The binder covers a mostly helical surface of an RNase H-like domain, from a reverse transcriptase/retrotransposon-derived protein of Austropuccinia psidii MF-1. Hydrophobic side chains line this surface, with charged residues along its edges and on a neighbouring strand and loop. The binder is a 118-residue nanobody, numbered sequentially along its chain.

Target sequence: MTEERVKAYEELEDSLTNAPFLLIPDSKVPFKLYIDACGEGLGAELHQTQIINDKSVEGPICFISRQIKPTEARYGESQVEFLCLVWSLEKLHYYLDGTVFDLITN

Starting nanobody: QVQLQESGGGLVQAGGSLRLSCAASGTLSSASSMGWYRQAPGKEREFVATIYSERLTDYADSVKGRFTISRDNAKNTVYLQMNSLKPEDTAVYYCAVLDLDGDGDDYWGQGTQVTVSS

The two are predicted to dock like this:
């Protein structure tokens, strides 16, 4: 299993146990941007790994999503992934503009 | 309203090059991308290339390494540099401005013919 697949699995477990709990963003900590796109929708999760009580904790800052338009339903897989990336950067520019962050795709 | 005008199409021999231009009139939303699509006779319109920013570009597998998309924000113009052209690239090429947010409008040009002779 790749590191990306292991991270996706761990993320699912975290979502089931910690939702709707969100971390307060720390501007001194790099962000992680997870994107996921399919024929029905685009989704992204903004995360950070913060030190809380001397322990490393990864958790979500926010979640965004939208439905695929009928015209977008004809896109190929790479085109939909590109759309998801660009859309998420636009929606999350408040956090991500001028920063270095990790991009995690499936 | 946005209007798109393509130029640069024509007849070229296989192995040759063409540069397409698409000028946008009107105000583009910051949440839009510009790109190129093409349609050969009897086929559905297919994706060729798209650009959101200098570093955020995508290409169809069939054109990777041969075509390069670029944008001049000052002129509100997108370009498609087409190298190593093949007869299979013969099509009407359409410029498009596509809304990223899902609620806005997409805009399409009238198309420019590219014909690659063997």

All structures and outcomes here are model predictions, and experiments might show otherwise.

Initially, the nanobody's CDR2 lies over target F82, V86 and E90, its framework F47 rests against target Q79, and its CDR3 reaches target R66, K69, T71, V86 and K91. Mutations are always in the nanobody, and each variant is built from and compared with the leading design at that point, the incumbent.

## Variant 1: L56H

L56H is predicted to weaken binding. In CDR2, L56 lies against target F82, and the histidine variant has no reliable pose. A more polar side chain may suit this hydrophobic spot poorly.

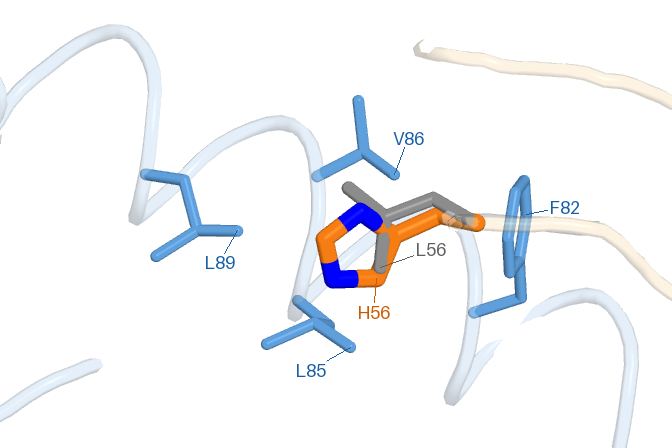
L56H is overlaid on the earlier pose near target F82, L85, V86 and L89, with the old side chain gray, the new one orange and target residues blue. Here and below, any dashes link polar atoms that lie close in one sampled model; the text counts only contacts that most of the models share.

## Variant 2: Y52T and D106W

With Y52T and D106W, predicted binding is weaker. Y52 in CDR2 contacts target V86 and hydrogen-bonds to E90, while D106 in CDR3 forms a salt bridge with target K69 and a hydrogen bond to T71. The model cannot place the variant confidently, and either mutation could be responsible.

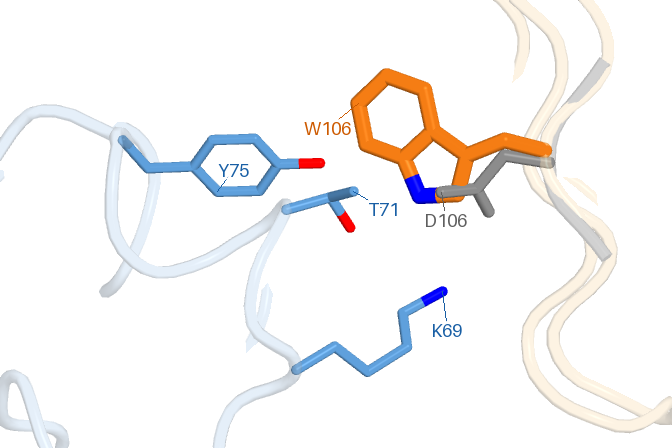
D106W is overlaid on the earlier pose near target K69, T71 and Y75.

## Variant 3: L100I

L100I raises predicted affinity sharply and becomes the incumbent. This CDR3 position keeps its backbone hydrogen bond to target R66 and its contact with V86, and now also reaches L83 and W87. Isoleucine branches closer to the backbone than leucine, which seems to fit this hydrophobic patch better, even though nanobody D99 loses its backbone hydrogen bond to target K69.

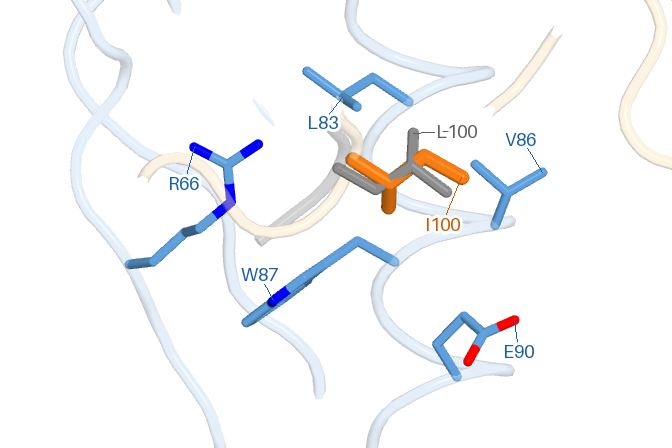
L100I is shown with target R66, L83, V86, W87 and E90.

## Variant 4: D106Y

The D106Y variant is much less likely to bind, by the model. Tyrosine cannot replace the aspartate's salt bridge to target K69, and no dependable pose emerges. Tested alone, this mutation suggests that the charge pair matters.

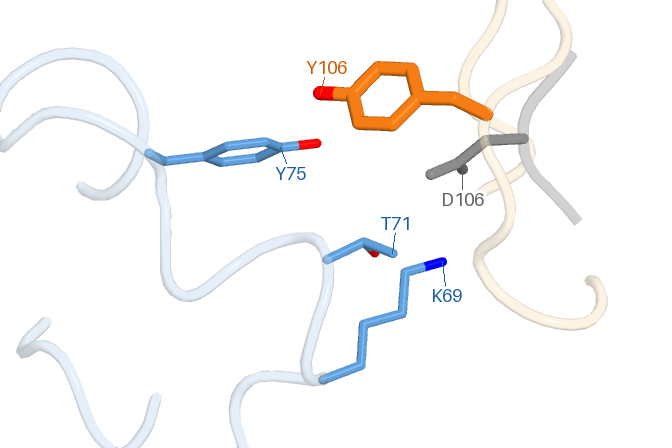
D106Y is overlaid on the earlier pose near target K69, T71 and Y75.

## Variant 5: L56W

L56W is predicted to strengthen binding and is carried forward. Where leucine met only target F82, tryptophan also covers L85, L89 and F101, and nanobody Y52 gains contact with target L89. Set beside the histidine result, this suggests the site rewards broad hydrophobic surface more than a ring as such.

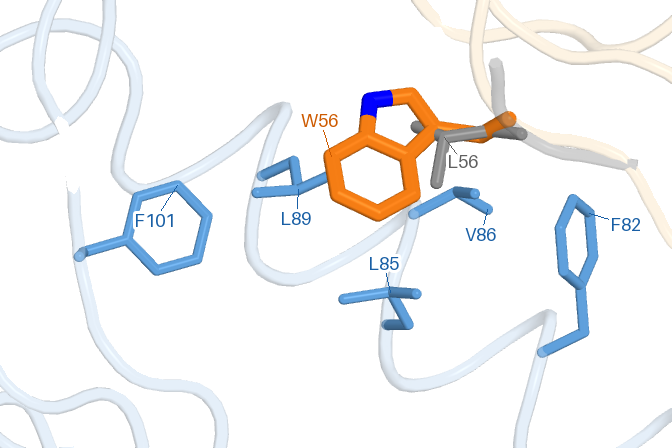
L56W is shown with target F82, L85, V86, L89 and F101.

## Variant 6: T57W

Predicted affinity falls steeply with T57W. Both side chains only graze target F82, but the interface shifts around them. Nanobody T50 loses target F82, and Y52 gains F82 while losing L89 and its hydrogen bond to E90. Regained CDR3 hydrogen bonds to target K69 and T71 apparently do not make up for the disturbance in CDR2.

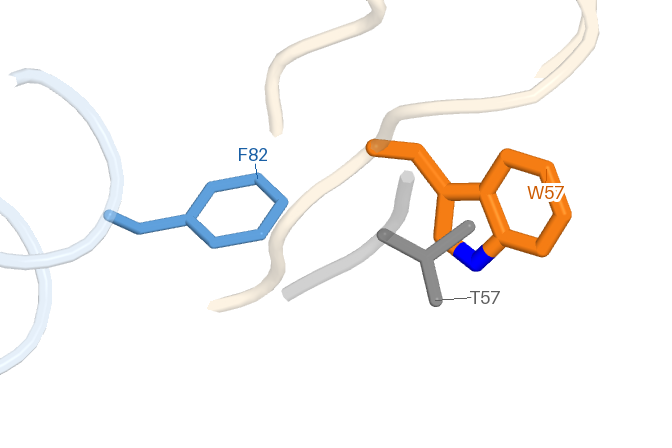
T57W is shown with target F82.

## Variant 7: D106R

D106R makes predicted binding far weaker, and the pose becomes uncertain. A positive side chain replaces the negative partner of target K69, plausibly turning attraction into repulsion.

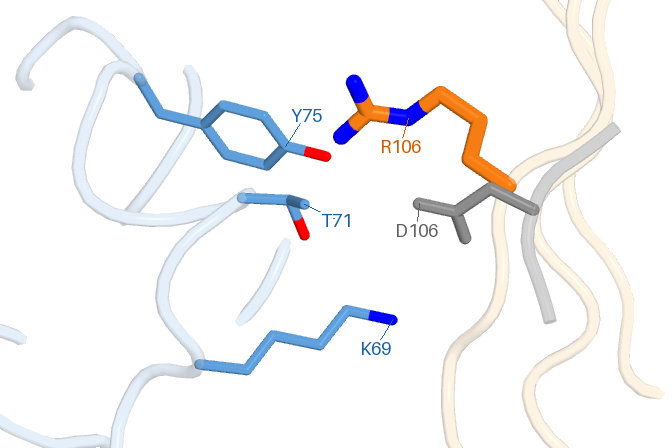
D106R is overlaid on the earlier pose near target K69, T71 and Y75.

## Variant 8: A31R

A31R, in CDR1, is predicted to weaken binding greatly. Arginine touches target E90 as alanine did, but forms no salt bridge despite the opposite charges. Nanobody Y52 also loses target L89, though these small changes hardly explain so large a drop.

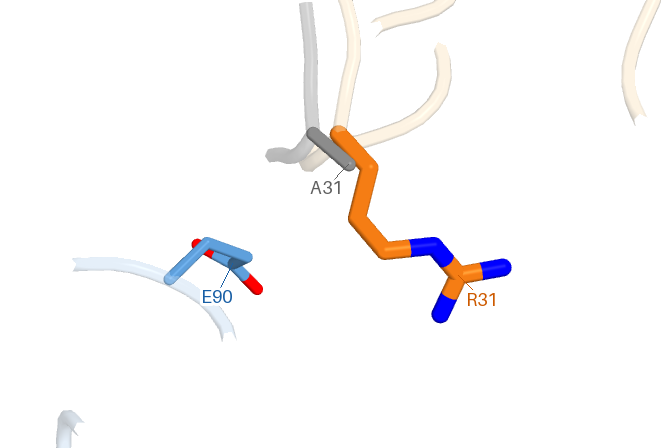
A31R is shown with target E90.

## Variant 9: G102W

With G102W, the nanobody is far less likely to bind, by the model. G102 in CDR3 only skims target R66 and K69, yet replacing it leaves no trustworthy pose. The loop may need glycine's small size or backbone freedom.

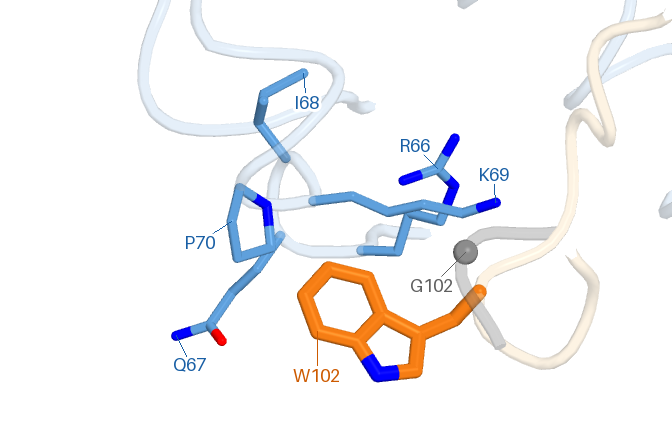
G102W is shown with target R66, Q67, I68, K69 and P70.

## Variant 10: Y52E and D58W

Y52E with D58W lowers predicted affinity sharply. Y52 contacts target V86, L89 and E90, and D58 in CDR2 lies against target F82. The variant's placement is unresolved. Glutamate could repel E90, or tryptophan could crowd F82, but their effects cannot be separated.

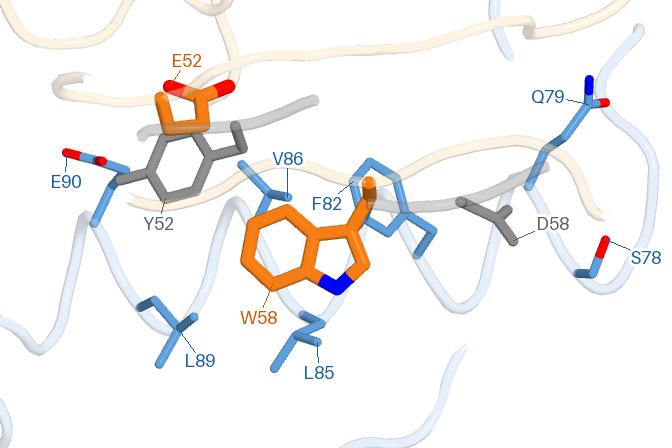
Y52E and D58W are shown with target S78, Q79, F82, V86, L89 and E90.

## Variant 11: G102D

Predicted binding is much weaker with G102D. An acid might seem suited to nearby target R66 and K69, but the model finds no convincing pose. Since small aspartate fares poorly, as bulky tryptophan did, the loss of glycine itself is the likelier cause.

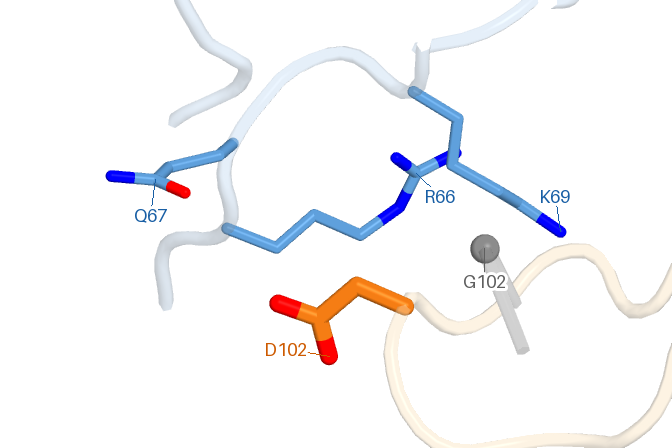
G102D is shown with target R66, Q67 and K69.

## Variant 12: S30Y and Y52I

Together, S30Y and Y52I are predicted to weaken binding substantially. S30 in CDR1 and Y52 both hydrogen-bond to target E90 in the incumbent. Isoleucine is hydrophobic but lacks tyrosine's hydroxyl and reach, although without a reliable pose neither mutation can be singled out.

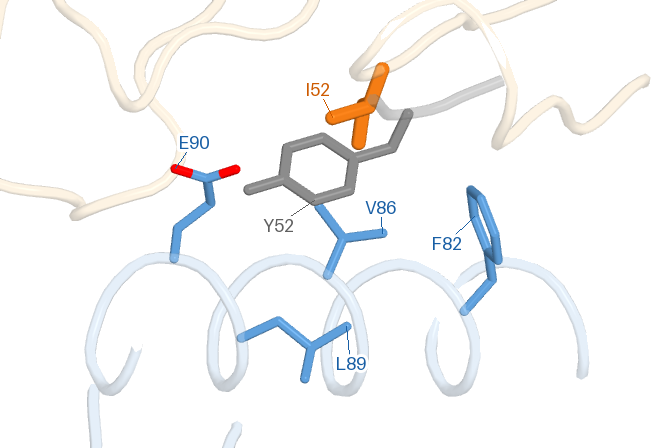
Y52I is shown with target F82, V86, L89 and E90.

## Variant 13: G102E and D106E

For G102E with D106E, predicted affinity falls a long way, and the pose is in doubt. Glutamate preserves the charge with which D106 pairs with target K69. Losing G102 could account for the result alone, so the longer acid's merit remains unknown.

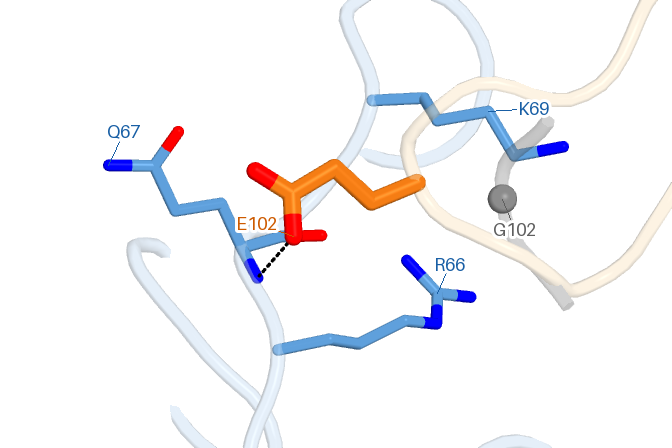
G102E is shown with target R66, Q67 and K69.

## Variant 14: Y52R and G102N

The Y52R and G102N variant is much less likely to bind, by the model. Arginine could in principle pair with target E90, but it gives up the ring lying on V86 and L89, while the CDR3 glycine is again removed. No dependable pose shows which matters more.

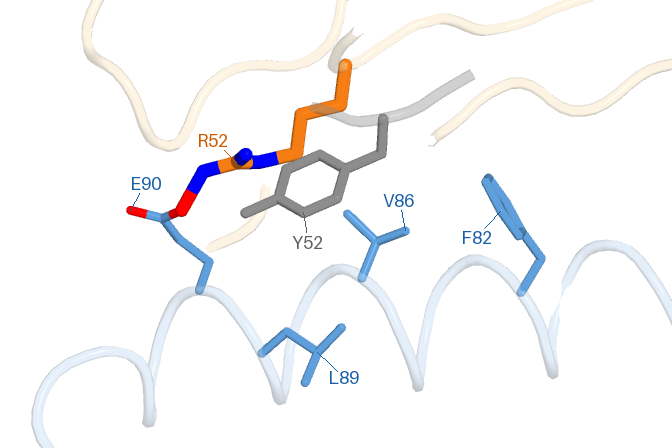
Y52R is shown with target F82, V86, L89 and E90.

## Variant 15: T57I and D58N

With T57I and D58N, predicted binding is stronger, and this variant takes over as incumbent. I57 only brushes target F82, as threonine did. N58 keeps its contact with F82 and adds a hydrogen bond to the backbone of target S78. Nanobody Y52 gains target F82, while W56 loses target F101. A neutral amide that can donate hydrogen bonds plausibly suits this spot better than an acid, but neither mutation is tested alone.

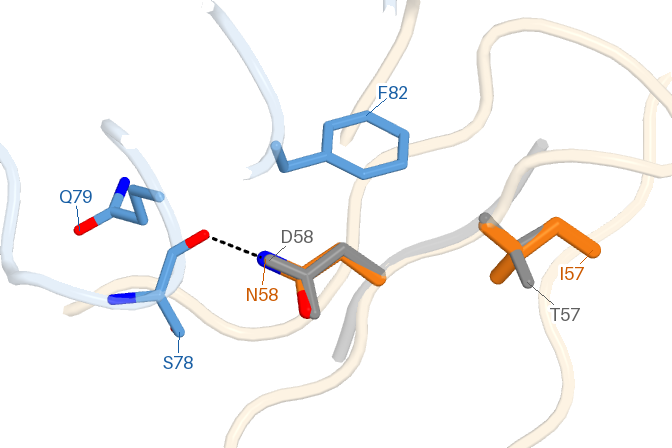
T57I and D58N are shown with target S78, Q79 and F82.

## Variant 16: A31S and G102P

A31S plus G102P is predicted to weaken binding severely. A31 touches target E90, and G102 lightly meets target R66, K69 and E72. The model cannot settle on a pose. Rigid proline could distort CDR3, though serine may contribute too.

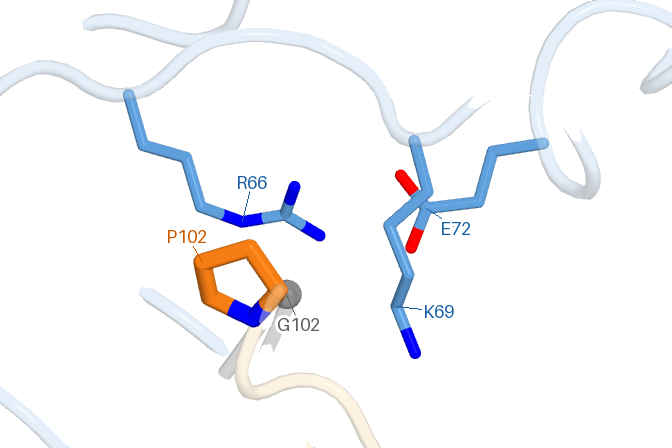
G102P is shown with target R66, K69 and E72.

## Variant 17: D101E

D101E leaves predicted affinity about the same, so the incumbent stays. This CDR3 position retains its backbone hydrogen bond to target R66. The longer acid makes a salt bridge with target K91 but also approaches the like-charged E90, and the effects may cancel.

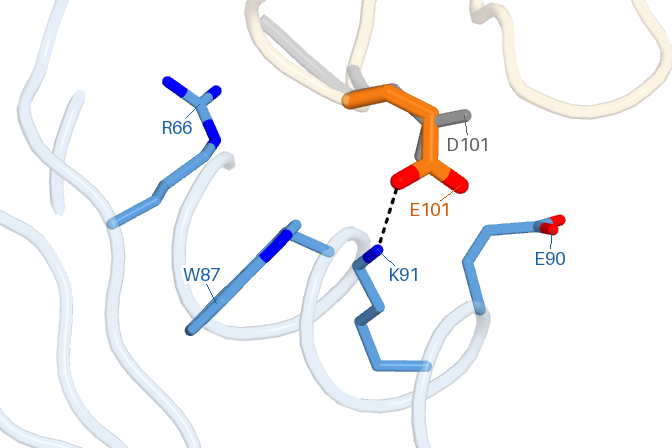
D101E is shown with target R66, W87, E90 and K91.

## Variant 18: G102A and D106L

G102A with D106L gives far weaker predicted binding and no credible pose. Leucine cannot form the salt bridge to target K69, and alanine restricts the loop more than glycine. Both positions have already proved sensitive in single mutations.

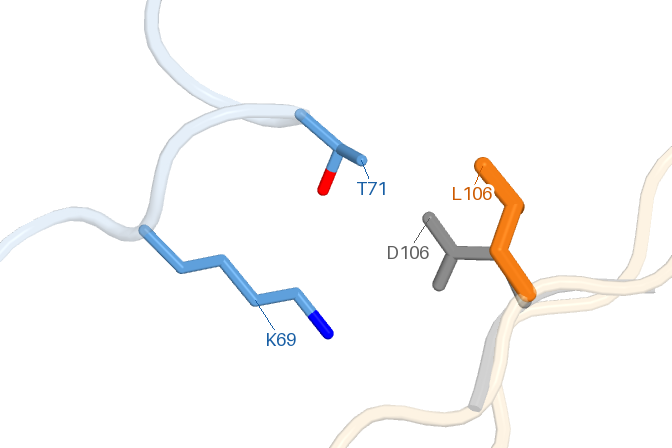
D106L is overlaid on the earlier pose near target K69 and T71.

## Variant 19: S30K and G104Q

With S30K and G104Q, predicted binding is essentially unchanged, and the incumbent remains. Position 30 makes only marginal contact with target E90 before and after. Position 104 in CDR3 keeps its hydrogen bond to target K69, which uses the backbone and so needs no particular side chain. Nanobody Y52 loses target F82 with little apparent net cost.

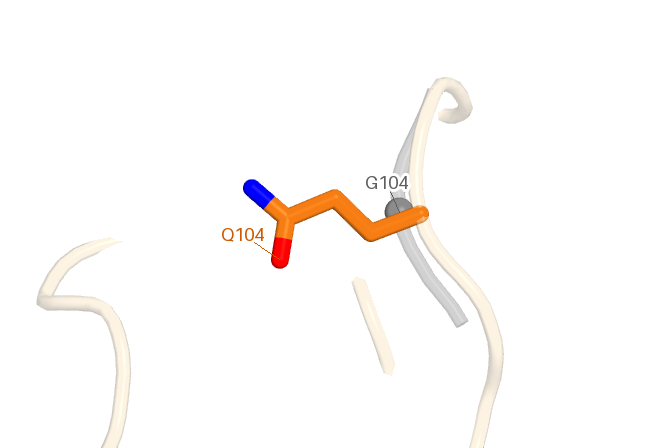
G104Q is shown with no target residue close enough to draw.

## The final design

The best design overall is variant 15, carrying L56W, T57I, D58N and L100I. Its modelled interface is confident, and its predicted binding is far stronger than the starting nanobody's.

Final nanobody: QVQLQESGGGLVQAGGSLRLSCAASGTLSSASSMGWYRQAPGKEREFVATIYSERWINYADSVKGRFTISRDNAKNTVYLQMNSLKPEDTAVYYCAVLDIDGDGDDYWGQGTQVTVSS

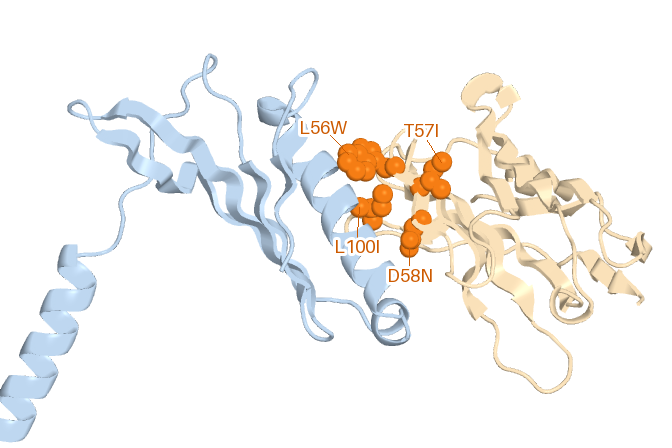
The final complex shows the target in pale blue, the nanobody in pale orange and the side chains that differ from the start as orange spheres.

## What this target wants

The predictions favor close hydrophobic coverage of the target's helical face: nanobody I100 against L83, V86 and W87, and a large aromatic at nanobody position 56 over F82, L85 and L89. Nanobody Y52 spans target F82, V86 and L89 and hydrogen-bonds to E90. It seems worth keeping, although it is only ever replaced alongside another mutation. The I57 and N58 pair is favored, with the amide reaching the backbone of target S78. The nanobody's T50 adds contact with target F82, and its framework Y37 and F47 meet target Q79.

At the charged edge, the predictions favor an acid at nanobody position 106, joining D99 in salt bridges to target K69, and glycine at 102, probably to preserve the loop that makes backbone hydrogen bonds to target R66 and K69. They disfavor replacing G102, removing the charge at 106, histidine at 56, tryptophan at 57 and arginine at 31. Placing an opposite charge near a charged target residue does not by itself raise predicted affinity.